Designing an antibody Fv against a Streptomyces Bro-N domain-containing protein

The target is a Bro-N domain-containing protein from Streptomyces.

Target sequence: MSSRPAPASQGRWPGRHRRATITVFYRSAPLRVRVDNGQVLWFVRDLGPAIGFRRPLTPGRAVPQILLTTTELWSAMTTAGFRPPCEFVAWAQDLPGRLA

Starting Fv, with heavy (H:) and light (L:) chains each numbered sequentially: VH: QVQLQQSDAELVKPGASVKISCKASGYDFTLYSMHWAKQKPEQGLEWIGYIFPYNGITKYNEKFKGKATLTADKSSSTAYMQLNSLTSEDSAVYFCKRRDSRHWGQGTTLTVSS VL: DIQMTQSPASLSVSVGETVTITCRASENVGKYVAWYQQKQGKSPQLLVYAAYFRADGVPSRFSGSGSGTQYSLKINSLQSEDFGSYYCQHDKFYPYTFGGGTRLEIK

Computed backbone of the complex, before any changes:
């Protein structure tokens, strides 16, 4: 169900279910996501090119890959004073159903 | 610019069925789920369900299972809601809306009259 | 089902006053909350999405806040065009229920 987390896996599958990173496109911009227990995890670095949400960089240091759930992403944007496009928010919130 | 154009008002007898359409334009119809809501004059808004035109997945408010059937035609960018076994309790304005809720259809008034 | 308890059900106020409308969700909805304004005979219009973000074209006197189970819409310095009905809705888990509405009237 795209709107509820799945129960914990009961897998007896050898090697377990793999949580692959997939690329989806918002308009023409690639965004990496991981689906975990019915939640989409966003690779936040990709949101800069896609919608202008850029995090401050420390000069001379690699920026860590930050994975956020959709709810955590909205909280981070709110804290940063960033207003994502309404269309992006709707597209993002529909993404679990799109991936099902 | 995005538009959701709904079919015209319907006046029908109890026991009949109707099919309300919602034609989308100005965006890729498959990018967002299409939602339906019911509004009676004094009872506020009720969410009926959605269809995701990308893959045809539907979800329904349990209250409307058996009453409403949601379909979509990708080739015409049109979502449909069929309402069955109509009674006076089904008299309402019905809206389609895109998931982002920025875009609502204009509403379709259904009157079920004996 | 998640219930959205919206209060007050109606409110009579004067132009220039500040209004707060609240919605309490029966369980955590994680900022998956929208607020709508509806004028008589019209479709609802989005004011706030994802609990906090004003839709394009919505005046800055409208603001959304909240987290978890408690969400609010605030209207500062109310204008004559703000009278009408207001609804919250969550879209975290289906059914995506609406609040019962708030009718905002001129005193």
């Amino acid at each position: 169900m795209s709107s509820r987390p799945a129960p914990a896996s009961q897998g007896r599958w050898p090697g377990r279910h793999r949580r692959a990173t997939i690329t989806v496109f918002y308009r023409s911009a690639p965004l990496r996501v991981r689906v975990d227990n019915g939640q989409v995890l966003w690779f936040v670095r990709d949101l800069g090119p896609a919608i202008g949400f850029r995090r401050p960089l420390t000069p001379g240091r690699a920026v860590p890959q930050i994975l956020l759930t959709t709810t955590e992403l909205w909280s981070a944007m709110t804290t940063a004073g960033f207003r994502p496009p309404c269309e992006f928010v709707a597209w993002a919130q529909d993404l679990p159903g799109r991936l099902a | 610019q995005v538009q959701l154009q709904q079919s015209d008002a319907e006046l029908v007898k109890p026991g009949a069925s109707v099919k309300i359409s919602c034609k989308a334009s100005g965006y890729d119809f498959t990018l967002y789920s299409m939602h339906w809501a019911k509004q009676k004059p004094e009872q506020g808004l009720e969410w009926i369900g959605y269809i995701f035109p990308y893959n045809g997945i539907t979800k329904y408010n349990e209250k409307f299972k058996g009453k409403a059937t949601l379909t979509a035609d990708k080739s015409s960018s049109t979502a449909y809601m069929q309402l069955n076994s109509l009674t006076s309790e089904d008299s309402a304005v019905y809206f389609c809306k895109r998931r982002d809720s920025r875009h609502w259809g204009q509403g379709t008034t259904l009157t079920v009259s004996s | 089902d998640i219930q959205m308890t919206q209060s007050p059900a109606s409110l009579s106020v004067s132009v220039g006053e500040t209004v707060t409308i609240t919605c309490r969700a029966s369980e955590n909805v994680g900022k998956y909350v929208a607020w709508y304004q509806q004028k008589q005979g019209k479709s609802p219009q989005l004011l706030v999405y994802a609990a906090y973000f004003r839709a394009d074209g919505v005046p800055s006197r409208f603001s959304g806040s909240g987290s978890g189970t408690q969400y609010s819409l605030k209207i500062n310095s109310l204008q004559s065009e703000d009278f009408g009905s207001y609804y919250c809705q969550h879209d975290k888990f289906y059914p995506y229920t609406f609040g019962g509405g708030t009718r905002l009237e001129i005193k």

All structures and binding effects here are predictions, and none has been measured.

Problem: Is L:Y49→E with L:Y52→L a gain-of-affinity change?

Solution: No, predicted affinity falls sharply. In the starting design, framework residue L:Y49 lies against target P85, C86 and V89 and hydrogen-bonds to the nearby backbone, while L:Y52 in CDR-L2 rests on target T78. The variant cannot be placed reliably. A charged glutamate may be a poor substitute for a ring on this largely nonpolar patch. The starting design remains the incumbent.

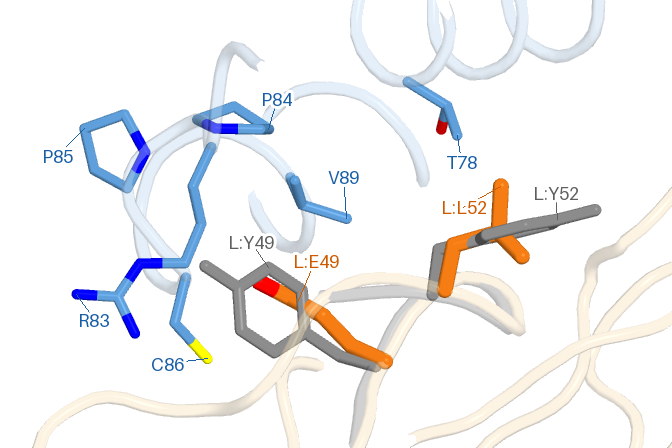
L:Y49→E and L:Y52→L, overlaid on the earlier pose near target T78, P85, C86 and V89, with old side chains gray, new ones orange and target residues blue. Each close-up shows one of several predicted models, with close polar atoms joined by dashes; the text goes by what most predictions agree on, which may be fewer bonds.

Problem: What happens to binding in the H:K59→R, L:D56→Y variant?

Solution: It likely stays put, and the incumbent stands. H:59 in CDR-H2 makes no lasting contact as either residue. In CDR-L2, L:D56 gives up its salt bridge to target R83, and the tyrosine finds no partner, so that bridge appears dispensable.

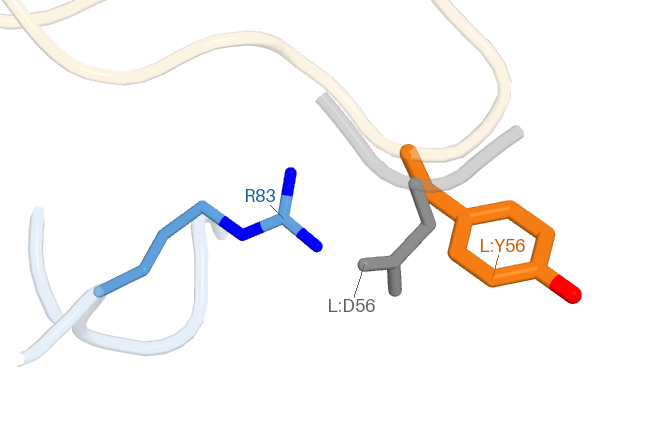
L:D56→Y beside target R83.

Problem: Should I expect H:Y32→F with L:K31→R to leave binding intact, or change it?

Solution: Expect a large change for the better. Without its hydroxyl, the ring at H:32 in CDR-H1 moves from target A90 and W91 to E87 and A90. In CDR-L1, L:K31 only grazes target S75, whereas arginine lies along T71 and W74 and hydrogen-bonds to T78. H:R98 also gains a salt bridge to target E87. Fuller coverage of the W74 helix plausibly helps, though either mutation could be responsible. Both enter the new incumbent.

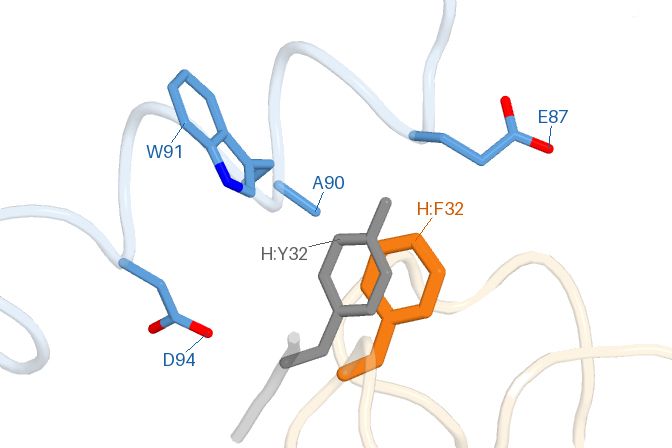
H:Y32→F among target E87, A90, W91 and D94.

Problem: If a variant with H:R99→K, L:R31→Q, L:F53→P and L:D56→T were built, would it beat the incumbent?

Solution: Probably not; it would fall far short. In the incumbent, H:R99 in CDR-H3 forms a salt bridge with target D94, and L:F53 in CDR-L2 covers W74, T78, R83 and P84. Lysine keeps the charge but not arginine's shape, and proline removes the aromatic surface. With no dependable pose and both other sites also making contacts, the cause is unresolved.

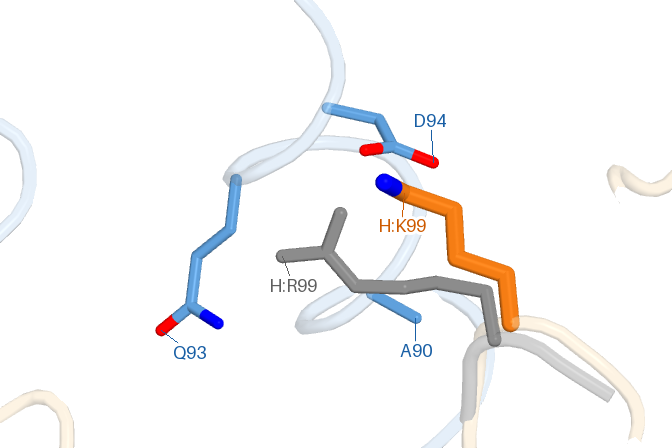
H:R99→K, overlaid on the earlier pose near target A90, Q93 and D94.

Problem: What happens to binding when the Fv carries L:R31→G and L:Y49→E?

Solution: It probably deteriorates badly. Glycine leaves no side chain to cover target T71 and W74, and glutamate again replaces the ring over P85, C86 and V89. No convincing pose emerges. The repeat casts suspicion on L:Y49→E without isolating it.

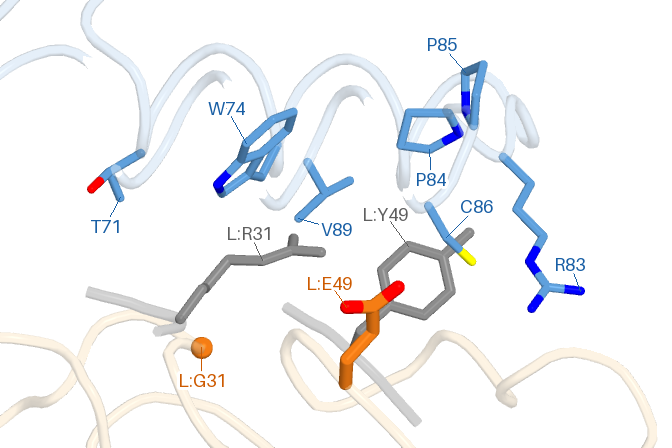
L:Y49→E and L:R31→G near target T71, W74, P85, C86 and V89.

Problem: Classify the effect of H:F32→N with L:E27→Q on binding as increased, decreased or unchanged.

Solution: Greatly decreased, by prediction. Small, polar asparagine replaces the ring against target E87 and A90, and glutamine removes the charge behind a CDR-L1 salt bridge to target R4. Either could matter, and the variant's pose is too uncertain to say more.

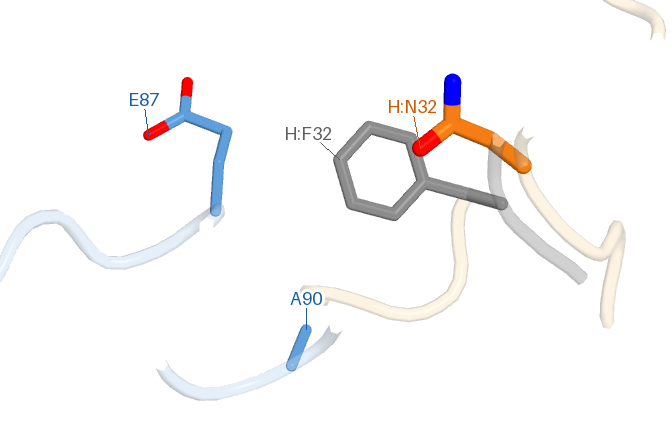
H:F32→N, overlaid on the earlier pose near target E87 and A90.

Problem: Is L:F53→M with L:A55→Y a gain-of-affinity change?

Solution: No, computed affinity drops steeply, and no trustworthy pose is found. Methionine is hydrophobic but lacks the flat face that L:F53 presents to target W74 and P84. Tyrosine also adds bulk to CDR-L2 where alanine just brushes R83.

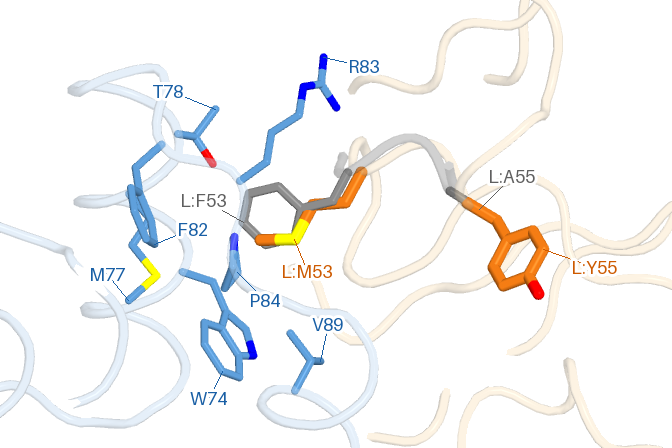
L:F53→M and L:A55→Y near target W74, M77, R83 and P84.

Problem: What happens to binding in the variant with H:L31→D, H:I57→N, L:R54→L and L:Y96→H?

Solution: It likely goes up, and this becomes the incumbent. H:31 in CDR-H1 loses a faint touch on target R98, while H:57 in CDR-H2 and L:96 in CDR-L3 have no stable contact before or after. L:54 in CDR-L2 still hydrogen-bonds to target R83 through its backbone, and leucine may spare it repulsion between arginines. Yet the pose shifts and heavy-chain interactions with A90, D94 and E87 are lost, so the contacts do not explain the gain.

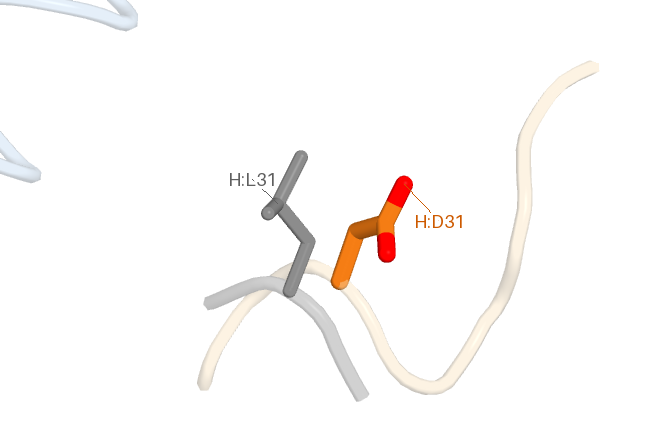
H:L31→D, with no target residue close enough to draw.

Problem: Should I expect H:R102→H with L:F53→Y to leave binding intact, or change it?

Solution: Expect a large change for the worse, with no reliable pose. Histidine shortens a CDR-H3 side chain that rests on target C86. Tyrosine brings a hydroxyl to the site where L:F53 meets W74, M77, T78, R83 and P84, which may have no room for it.

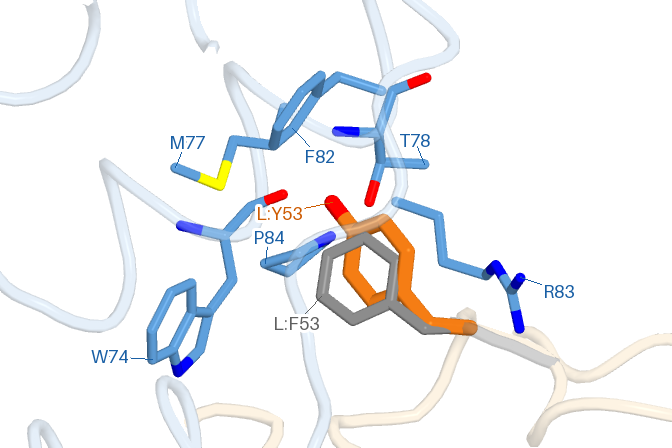
L:F53→Y, overlaid on the earlier pose near target W74, M77, R83 and P84.

Problem: If a variant with L:G30→D, L:Y32→L, L:F53→I and L:D56→L were built, would it beat the incumbent?

Solution: Probably not; it would trail by a wide margin. In CDR-L1, L:30 trades its backbone hydrogen bond to target T71 for simple packing, and L:32 nearly lets go of Q93. Isoleucine at L:53 keeps R83 and P84 but misses W74, M77 and T78, and the L:56 salt bridge disappears. The shifted pose adds heavy-chain contacts, which apparently cannot offset the retreat from the W74 helix.

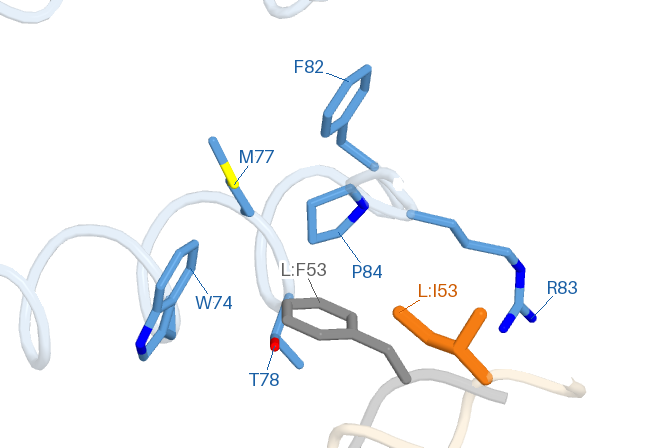
L:F53→I near target W74, M77, T78, R83 and P84.

Problem: What happens to binding when the Fv carries L:Y49→I, L:A50→G, L:Y52→F and L:F53→M?

Solution: It probably deteriorates severely, and the pose is uncertain. These mutations remove the rings over target P85 and W74, the L:A50 methyl against W74, and the hydroxyl of the residue on T78. Hydrophobicity alone seems insufficient in and around CDR-L2.

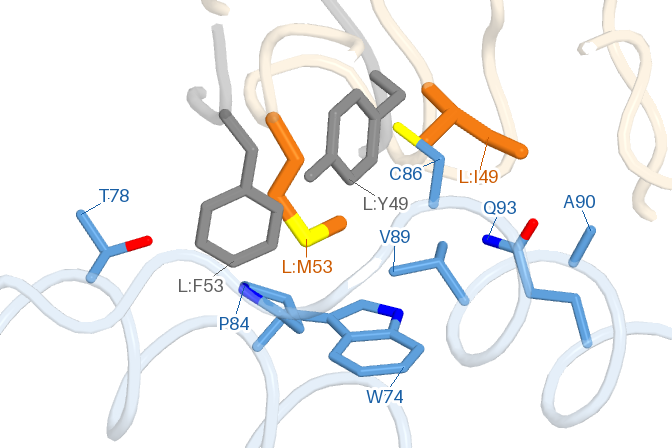
L:F53→M and L:Y49→I near target W74, P84, C86 and V89.

Problem: Classify the effect of L:R31→L with L:Y52→T on binding as increased, decreased or unchanged.

Solution: Increased, by prediction. Leucine forfeits arginine's hydrogen bonds to target S75 and T78 but packs against T71, W74 and S75. Threonine stays against T78 and adds a hydrogen bond to it. The pair may divide the work well, with L:31 covering the helix and L:52 supplying the polar partner. Both join the incumbent.

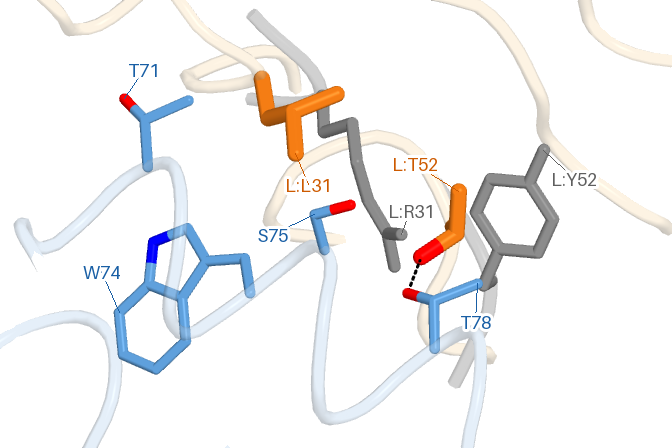
L:R31→L and L:Y52→T beside target T71, W74, S75 and T78.

Problem: Is the set L:L31→V, L:K92→R, L:F93→Y and L:Y94→V a gain-of-affinity change?

Solution: No, modelled affinity is much lower. The shorter valine at L:31 keeps target W74 but loses T71 and S75. The mutated CDR-L3 positions have little or no contact before and none that persists after. As the pose shifts, the L:G30 bond to T71 and the H:R102 salt bridge to E87 also go. Reduced reach at L:31 is a plausible contributor.

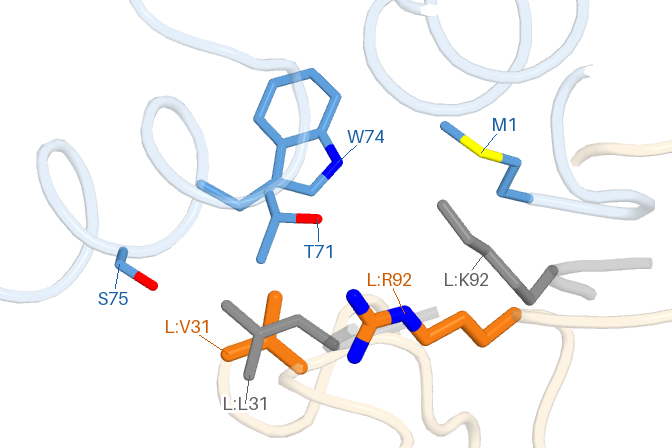
L:L31→V and L:K92→R near target T71, W74 and S75.

Problem: What happens to binding in the variant with H:F52→L, H:R102→P, L:D91→S and L:F93→Y?

Solution: It likely stays put, so the incumbent is kept. Leucine in CDR-H2 holds target R98 and adds G97, while proline keeps C86 but loses the E87 salt bridge. In CDR-L3, serine drops the hydrogen bond to Q93, and L:93 stays out of contact. The shifted pose may compensate, since H:F32 gains A90 and W91 and H:D100 moves away from the like-charged E87.

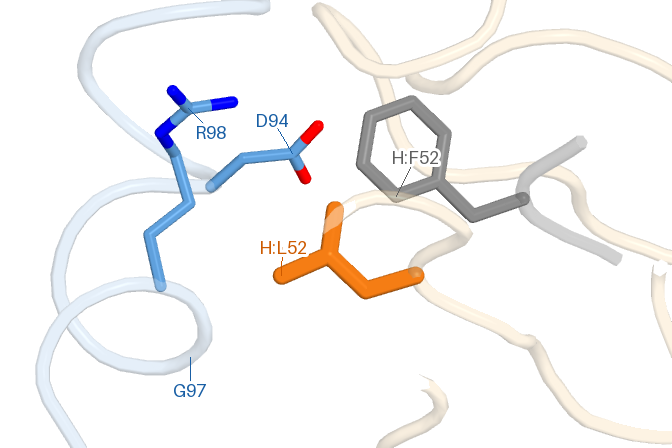
H:F52→L near target D94, G97 and R98.

Problem: Should I expect L:F53→L with L:F93→L to leave binding intact, or change it?

Solution: Expect a marked change for the worse. Leucine at L:53 retains target R83 and P84 but loses W74 and M77, and CDR-L1 slips from T71. L:93 has no lasting contact either way, which points to the lost L:F53 ring as the likelier cause.

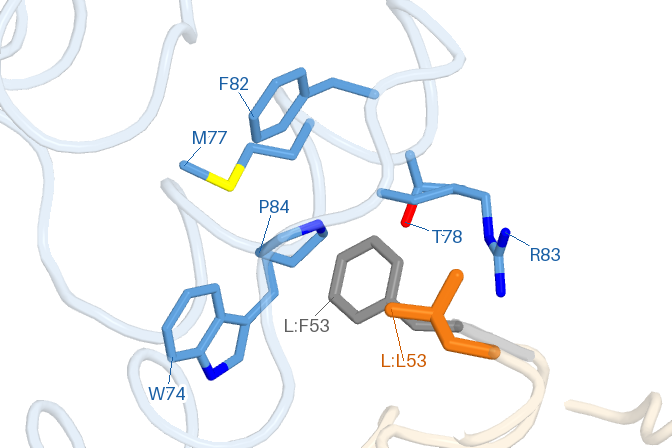
L:F53→L near target W74, M77, R83 and P84.

Problem: If a variant with H:R99→Q and L:Y49→H were built, would it beat the incumbent?

Solution: Probably not; it would fall far behind. Neutral glutamine cannot form the salt bridge to target D94, and histidine offers P85, C86 and V89 a smaller, more polar ring. No credible pose is available to separate these effects.

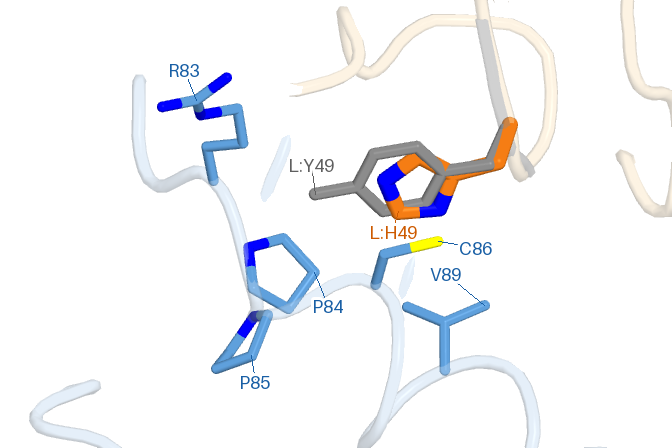
L:Y49→H, overlaid on the earlier pose near target P84, P85, C86 and V89.

The best design overall carries H:L31→D, H:Y32→F, H:I57→N, L:K31→L, L:Y52→T, L:R54→L and L:Y96→H. It is predicted to bind far better than the start, with a confidently modelled interface.

Final sequence: VH: QVQLQQSDAELVKPGASVKISCKASGYDFTDFSMHWAKQKPEQGLEWIGYIFPYNGNTKYNEKFKGKATLTADKSSSTAYMQLNSLTSEDSAVYFCKRRDSRHWGQGTTLTVSS VL: DIQMTQSPASLSVSVGETVTITCRASENVGLYVAWYQQKQGKSPQLLVYAATFLADGVPSRFSGSGSGTQYSLKINSLQSEDFGSYYCQHDKFYPHTFGGGTRLEIK

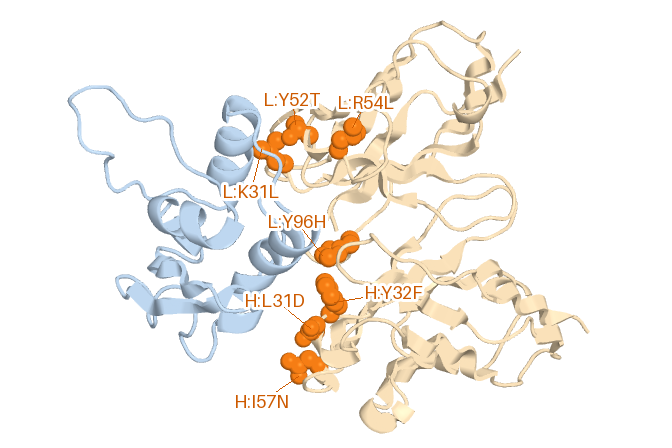
The final complex, with the target pale blue, the binder pale orange and side chains that differ from the start as orange spheres.

The predictions favor a light chain that grips the target's W74 helix and the adjoining loop. They favor phenylalanine at L:53, spanning W74, M77, R83 and P84, and tyrosine at L:49, over P85, C86 and V89. Along the helix, the preferred combination is a side chain at L:31 long enough to reach T71 and W74, such as leucine, and threonine at L:52 to hydrogen-bond with T78, with L:G30 retained against T71. On the heavy chain, they favor phenylalanine at H:32 beside E87 and arginine at H:99 opposite D94.

The salt bridges from L:D56 and H:R102 and the hydrogen bond from L:D91 look more negotiable. The changes to avoid are replacing L:Y49, L:F53 or H:R99, even conservatively, and placing small side chains at L:31 or H:32. Because every trial combines mutations, each of these preferences remains an inference.